The target was a phage envelope protein from Gammaproteobacteria: MELLVRLGHFFEQARSDADYATFANELRRHKVSYYIYFVSTGNMNFVMANDEVVSVKSARGLLRVRAEASHCLTRAAVIRHFARAINFEQYCRDLASAGVFKWIVDLEEETRHYWSKDNTLLYKECLMPP

The starting design was a 90-residue minibinder: MTVRVYISLDPGYIHINVIKGRGVNSVFYEKDPDEEDEDALYSDEIADEVLGRLRELVPDHFEEVKRAYLRLRREILKSKEYVEEDLYFN

Predicted starting complex, target first:
């Protein structure tokens, strides 16, 4: 439990694809099934393989998520971030402006899905090649 | 089916996540940037809206979730500090 809180804070320092992969491997070691990053608050929920939930409260200020979501703007923000053209802070701002309320990383299926507040899927990608 | 309800109450937001398997639905309210009242999100009107959404999202466990939400709402109205609770239903 306390370890997952520390891992959440480590995630806030992540800046690259290697950091994301290391983070995912650590979460798998700790039996995390998937996690949810909430763009509006910066809060995270780690959902364990045994269905327990660990929540990590962020100190970040609120970002207002746009009510009208855009698939195109979501994709652009994701591509730019993972191409290292924008850092994590700008990524979150661009995702909020694109209408992304949360993203979910499924560590079992190895996917990252981006969702609007009304649960419209805006963009999806694989974490690792098949 | 396992149902998890995570309730996070802050003076600046209400964030309740209902997790059923891999489906995640949120009840989310945020205080307007210009709003000075720290209790603005904890009016009776917003409580009714939150409870209405919770009845829709967790009908089988609504009474238990309602009691937890109302207890946490009383706590934050007194303390003005973030409170949270995790509920698990099997």
């Amino acid at each position: 439990m306390e370890l997952l809180v520390r891992l959440g804070h480590f995630f806030e320092q992540a800046r690259s694809d290697a950091d994301y992969a290391t983070f995912a491997n650590e979460l798998r070691r700790h039996k995390v099934s998937y996690y949810i990053y909430f763009v509006s608050t910066g809060n995270m929920n780690f959902v364990m393989a045994n269905d327990e939930v660990v929540s990590v409260k962020s100190a970040r200020g609120l970002l207002r998520v746009r009510a009208e979501a855009s698939h195109c703007l979501t994709r652009a923000a994701v591509i730019r971030h993972f191409a290292r053209a924008i850092n994590f802070e700008q990524y979150c701002r661009d995702l909020a402006s694109a209408g992304v309320f949360k993203w979910i990383v499924d560590l079992e299926e190895e996917t990252r899905h981006y969702w609007s507040k009304d649960n419209t899927l805006l963009y999806k990608e694989c974490l690792m090649p098949p | 089916m396992t149902v998890r309800v995570y309730i996070s109450l802050d003076p600046g937001y209400i964030h309740i996540n209902v997790i059923k398997g891999r489906g995640v639905n949120s009840v989310f309210y945020e205080k307007d940037p210009d709003e000075e009242d720290e209790d603005a999100l904890y009016s009776d009107e917003i409580a009714d809206e939150v409870l209405g959404r919770l009845r829709e999202l967790v009908p089988d466990h609504f009474e238990e979730v309602k009691r937890a939400y109302l207890r946490l709402r009383r706590e934050i109205l007194k303390s003005k500090e973030y409170v949270e609770e995790d509920l698990y239903f099997n």

The site lay mostly on the target's strands, where I36, F38, V53, F101 and I104 offered nonpolar surface among polar residues such as T41, N43 and S55. Charged target residues included D51, K57, R64, D106 and E108. All structures and binding effects were computed, not measured. Each design was compared with its parent, the best design up to that point, beginning with the starting sequence.

## Design 1: S26->F and F28->E

Both substitutions fell in the binder's third strand. S26 had rested on target F101, and F28 on target S40, T41, F101 and K117. The pair was predicted to diminish binding sharply, leaving no reliable model of the complex. A carboxylate probably substituted poorly for the aromatic ring, although crowding at position 26 may have contributed.

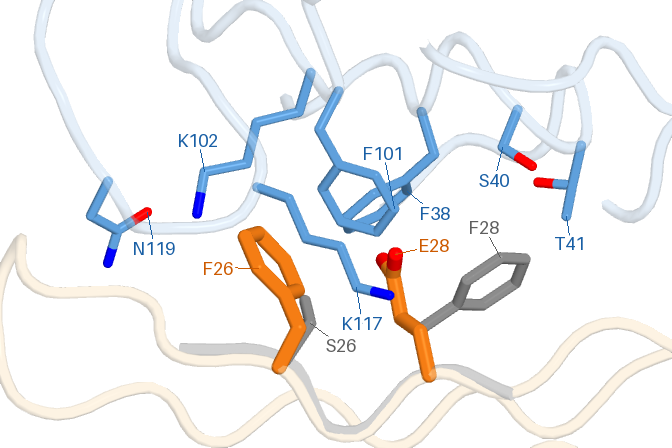
S26->F and F28->E overlaid on the parent's pose near target S40, T41, F101 and K117, with old side chains gray, new ones orange and target residues blue. Dashes in these pictures mark polar contacts in a single prediction; some don't hold up in repeat predictions, and the text doesn't count them.

## Design 2: D10->P

D10, in the binder's first strand, had formed a salt bridge with target K57. Proline was expected to hurt, and the binder's placement became uncertain. Lacking both the charge and a backbone NH, proline may have disturbed the strand as well as the ion pair.

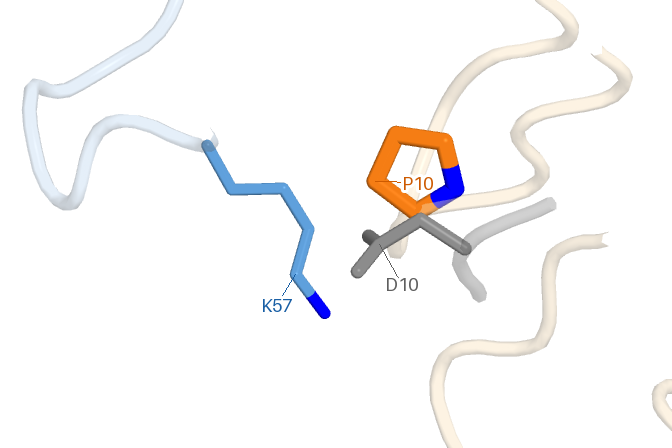
D10->P beside target K57.

## Design 3: V24->I and Y82->R

Binder V24, in the third strand, had nestled against target I36, K102 and I104, with backbone hydrogen bonds to K102 and N119. Binder loop residue Y82 had leaned on target K57. Predicted binding diminished greatly, and no dependable pose emerged. Isoleucine may have overfilled a snug space, or arginine may have repelled the target's K57.

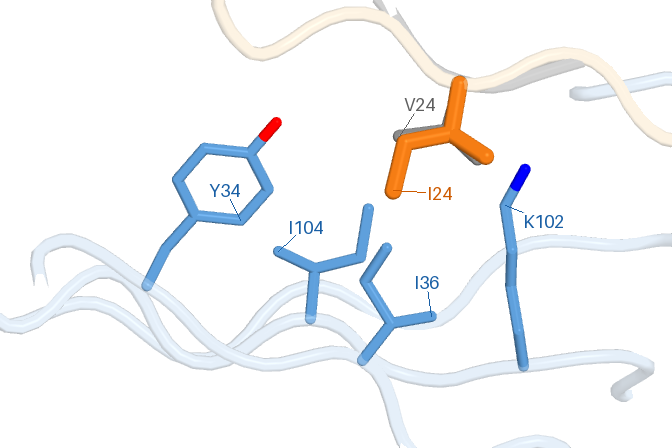
V24->I overlaid on the parent's pose among target Y34, I36, K102 and I104.

## Design 4: F28->I and E30->N

In the binder's third strand, F28 had covered the target patch around T41 and F101, while E30 had made a salt bridge with target R64. Replacing both was expected to hurt badly. The new contacts could not be established, but losing the flat ring, the charge or both could explain the result.

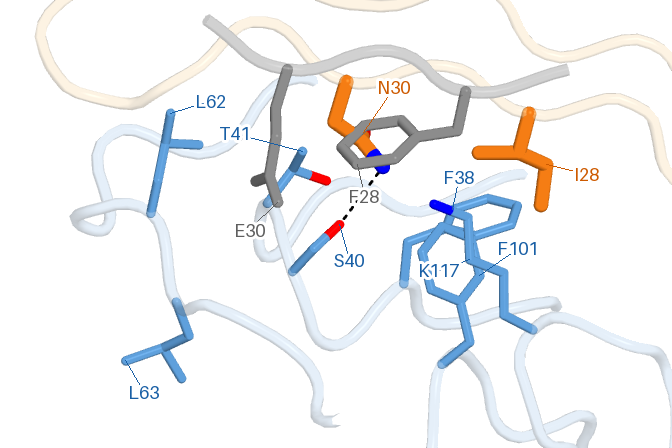
F28->I and E30->N near target T41, L62, F101 and K117.

## Design 5: D32->K and P33->S

In a binder loop, D32 had grazed target R64 and P33 had packed against it. The substitutions left predicted binding about the same. K32 gained a backbone hydrogen bond to that arginine, S33 scarcely reached it, and binder N17 lost its hydrogen bond to target N45. Gains and losses may have cancelled, and the parent was kept.

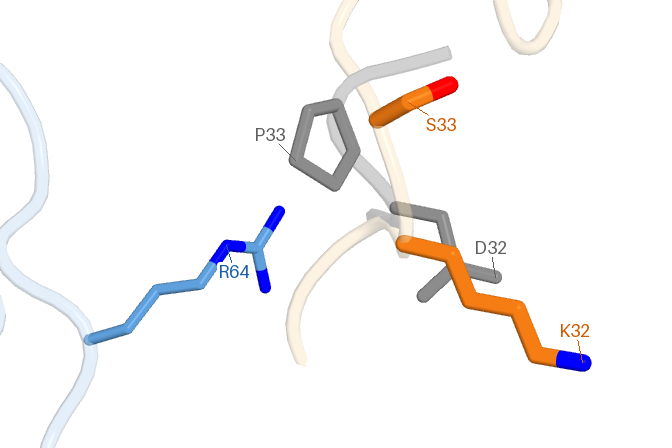
D32->K and P33->S beside target R64.

## Design 6: T2->K

Binder loop residue T2 had only brushed target D51. Lysine was expected neither to help nor to hurt, so the parent stayed. K2 packed against D51 and formed a salt bridge, while binder N17 again lost its bond to target N45. Ion pairs often yield little when water competes for the charges, as it may have here.

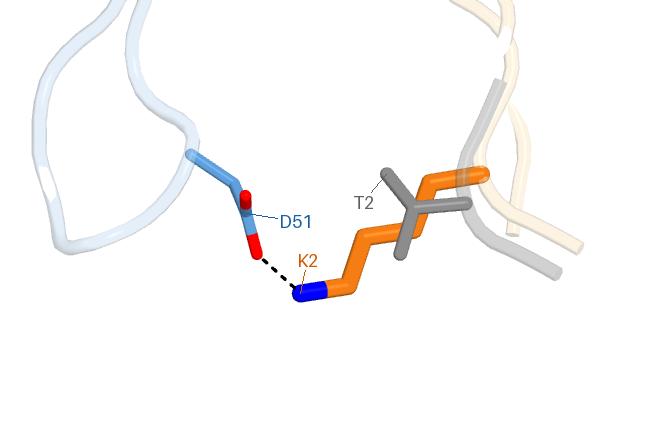
T2->K beside target D51.

## Design 7: S26->N

Binder S26 had lain against target F101. Asparagine made no appreciable difference to predicted binding and was not retained. It touched the same ring, suggesting room for a somewhat larger polar residue.

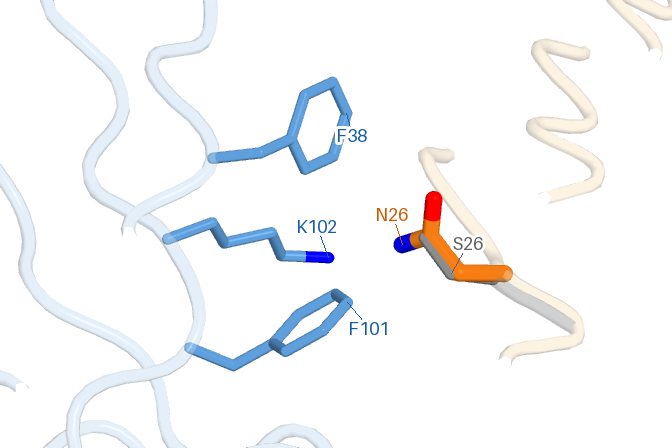
S26->N near target F38, F101 and K102.

## Design 8: T2->K and H15->Q

Binder T2 had made glancing contact with target D51, and H15, in the binder's second strand, had packed against target F38. Together the substitutions were predicted to boost binding, and this design became the parent.

K2 again paired with target D51. Q15 kept the contact with target F38 and added hydrogen bonds to T41 and N43. Because T2->K alone had been neutral, glutamine probably supplied the gain, perhaps because its slender, flexible side chain fitted this partly polar surface better than a ring.

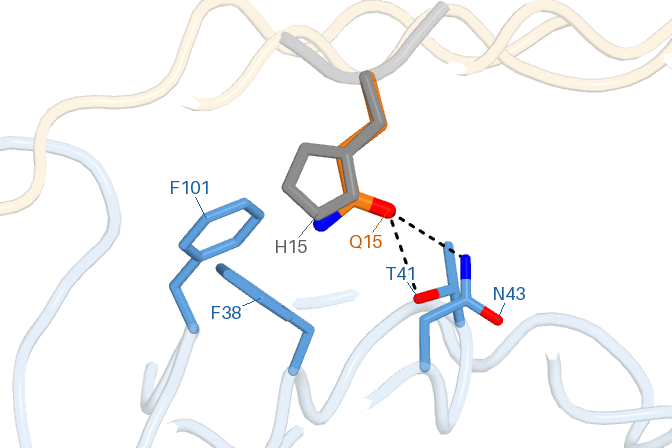
H15->Q among target F38, T41, N43 and F101.

## Design 9: Q15->F and G21->W

Binder Q15 had engaged target F38, T41 and N43, while G21, in a binder loop, had made a backbone hydrogen bond to target Y34. The two aromatic replacements were expected to hurt severely, and the binder could not be placed reliably. A rigid ring may have crowded position 15, or tryptophan may have strained the loop.

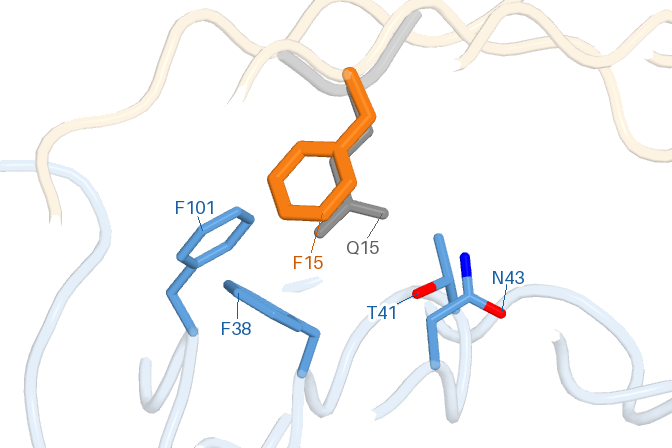
Q15->F overlaid on the parent's pose near target F38, T41, N43 and F101.

## Design 10: Y13->E and R22->I

Y13, in the binder's second strand, had touched target T41 and L62 and hydrogen-bonded to N43. Binder loop residue R22 had lain against target Y34, forming salt bridges with D106 and E108. This combination was predicted to diminish binding greatly, with no trustworthy pose. Lost aromatic packing and lost charge pairing were both plausible causes.

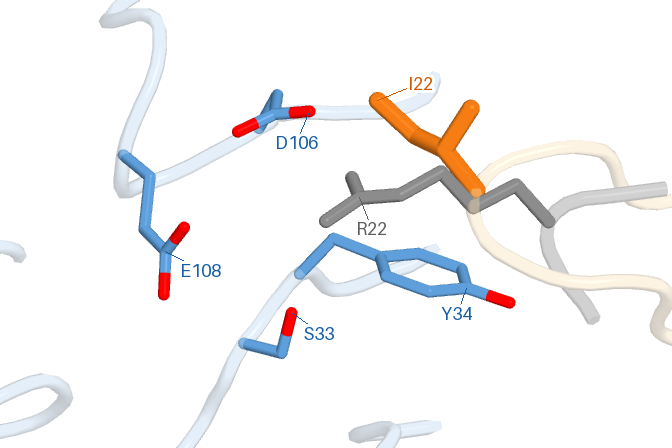
R22->I near target S33, Y34, D106 and E108.

## Design 11: Y6->L and F28->Y

Y6, in the binder's first strand, had rested on target S55. Binder F28 had contacted target S40, T41, F101 and K117, with a backbone hydrogen bond to the last. A large boost in binding was predicted, and both substitutions were carried forward.

L6 only skimmed target N45 and V53, and Y28 reproduced the phenylalanine's interactions. The contacts therefore did not explain the gain, and neither substitution could be credited alone.

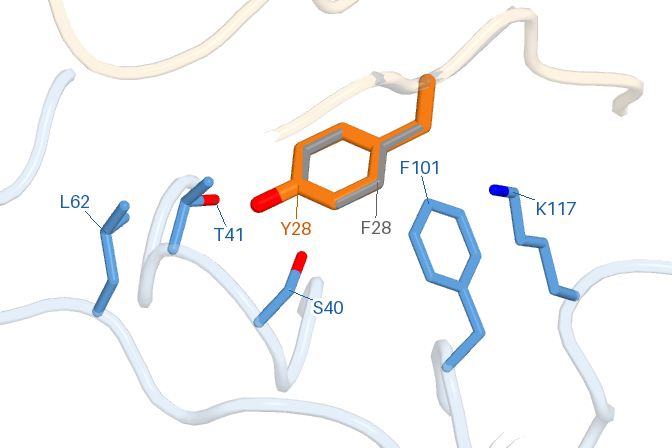
F28->Y among target S40, T41, L62, F101 and K117.

## Design 12: Q15->G and Y28->F

Binder Q15 had packed against target F38 and hydrogen-bonded to T41 and N43, while binder Y28 had covered the target patch around F101. Removing the first side chain and the second's hydroxyl was expected to hurt greatly. No convincing complex formed in the model. Glycine probably left a gap and loosened the strand, though the return to phenylalanine may also have mattered.

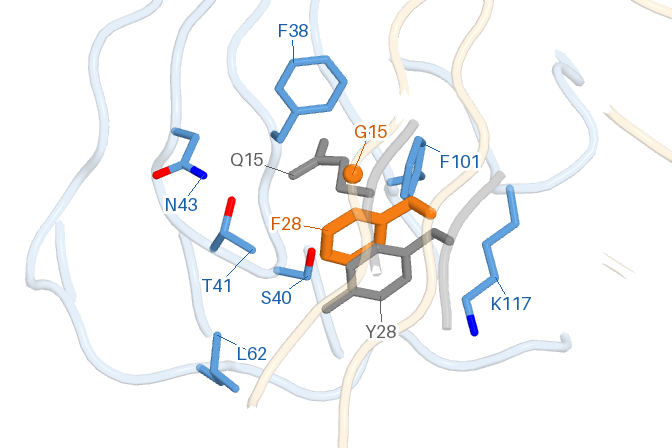
Q15->G and Y28->F near target F38, T41, N43, F101 and K117.

## Design 13: I19->Q

I19, in the binder's second strand, had packed against target V53. This single substitution was predicted to diminish binding steeply. Q19 hydrogen-bonded to target Y34, but the V53 contact disappeared, as did those from binder N17 to target N45 and binder V24 to target I104. A new hydrogen bond apparently could not replace nonpolar packing that helped seat the neighbouring residues.

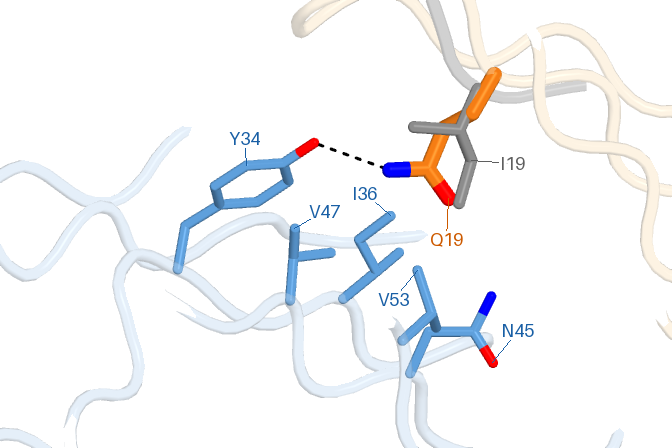
I19->Q among target Y34, I36, N45, V47 and V53.

## Design 14: I19->E and R22->E

Binder I19 had met target V53, and binder R22 had engaged target S33, Y34, D106 and E108. Glutamate at both positions was expected to hurt heavily, and the bound arrangement was unresolved. Likely reasons were a charge placed against nonpolar surface and repulsion from the target's acidic pair.

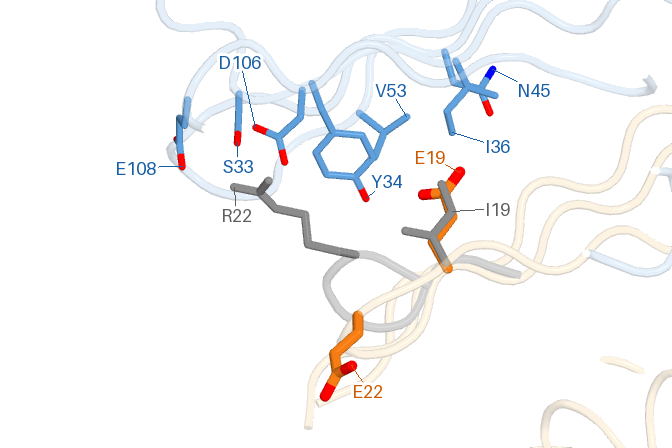
I19->E and R22->E overlaid on the parent's pose near target Y34, V53, D106 and E108.

## Design 15: D86->L

D86, in the binder's fourth strand, had hardly reached target V53. Leucine was predicted to boost binding, giving a new parent. L86 packed against V53, and further contacts appeared: binder L6 met target S55, binder E84 hydrogen-bonded to that serine, and binder Y88 rested on target E52. A nonpolar partner probably suited the valine better than a carboxylate and let the strand settle closer.

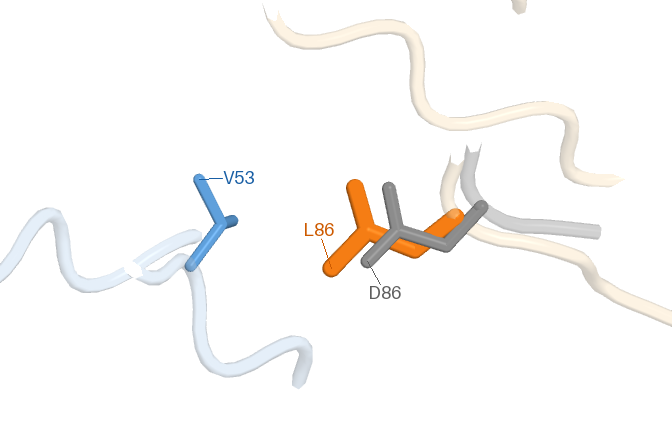
D86->L beside target V53.

## Design 16: Q15->M

In this parent, binder Q15 had touched target F38 and hydrogen-bonded to T41. With methionine, predicted binding was essentially unchanged, and glutamine was kept. M15 packed against target F38, T41 and F101, suggesting that a similarly flexible side chain could trade hydrogen bonding for nonpolar contact.

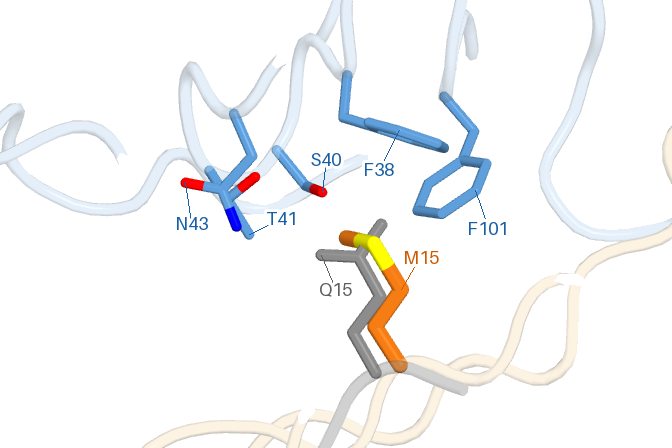
Q15->M among target F38, S40, T41, N43 and F101.

## Design 17: G21->L

Binder G21 had formed a backbone hydrogen bond with target Y34. Leucine was expected to have little effect, and the parent stood. L21 made no persistent contact with the target, so that bond appeared dispensable.

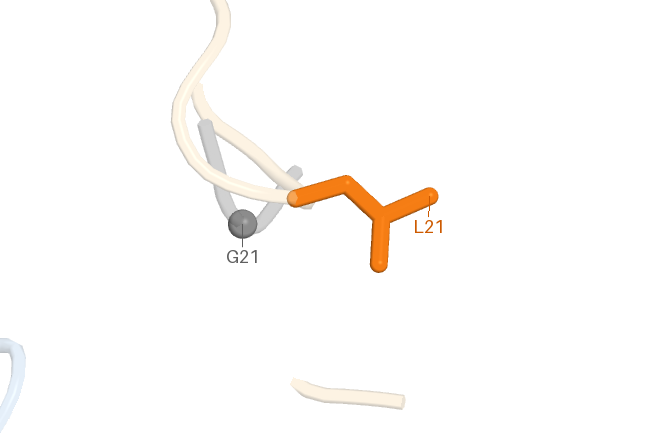
G21->L, with no target residue near enough to be drawn.

## The best design and what the target favored

Design 15 ranked best overall. It carried T2->K, Y6->L, H15->Q, F28->Y and D86->L, which together were predicted to boost binding greatly over the start, with a confidently modelled interface.

Its sequence was: MKVRVLISLDPGYIQINVIKGRGVNSVYYEKDPDEEDEDALYSDEIADEVLGRLRELVPDHFEEVKRAYLRLRREILKSKEYVEELLYFN

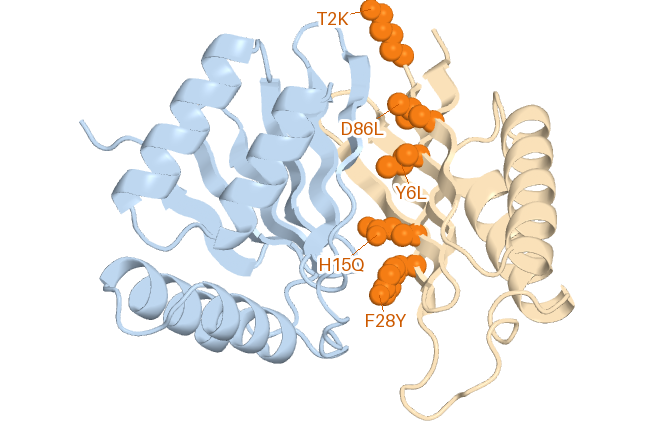
The final complex, with the target pale blue, the binder pale orange and side chains that differ from the start as orange spheres.

The predictions favored nonpolar side chains at binder positions 19 and 86, against target V53, and a flexible glutamine or methionine at position 15, against target F38. They also favored binder L6 and Y28 as a pair, with the aromatic ring against target F101. Binder Y13 near target T41, the compact V24 against target I36 and I104, and the positive R22 facing target D106 and E108 all seemed worth keeping, although each was changed only alongside another residue. Binder positions 2, 21, 26, 32 and 33 tolerated some variation.

The clearest things to avoid in the binder, by these predictions, were a polar residue at position 19 and proline at position 10. Paired substitutions also cautioned against glycine or phenylalanine at 15, removing the positive charge at 22 and giving up the aromatic ring at 28.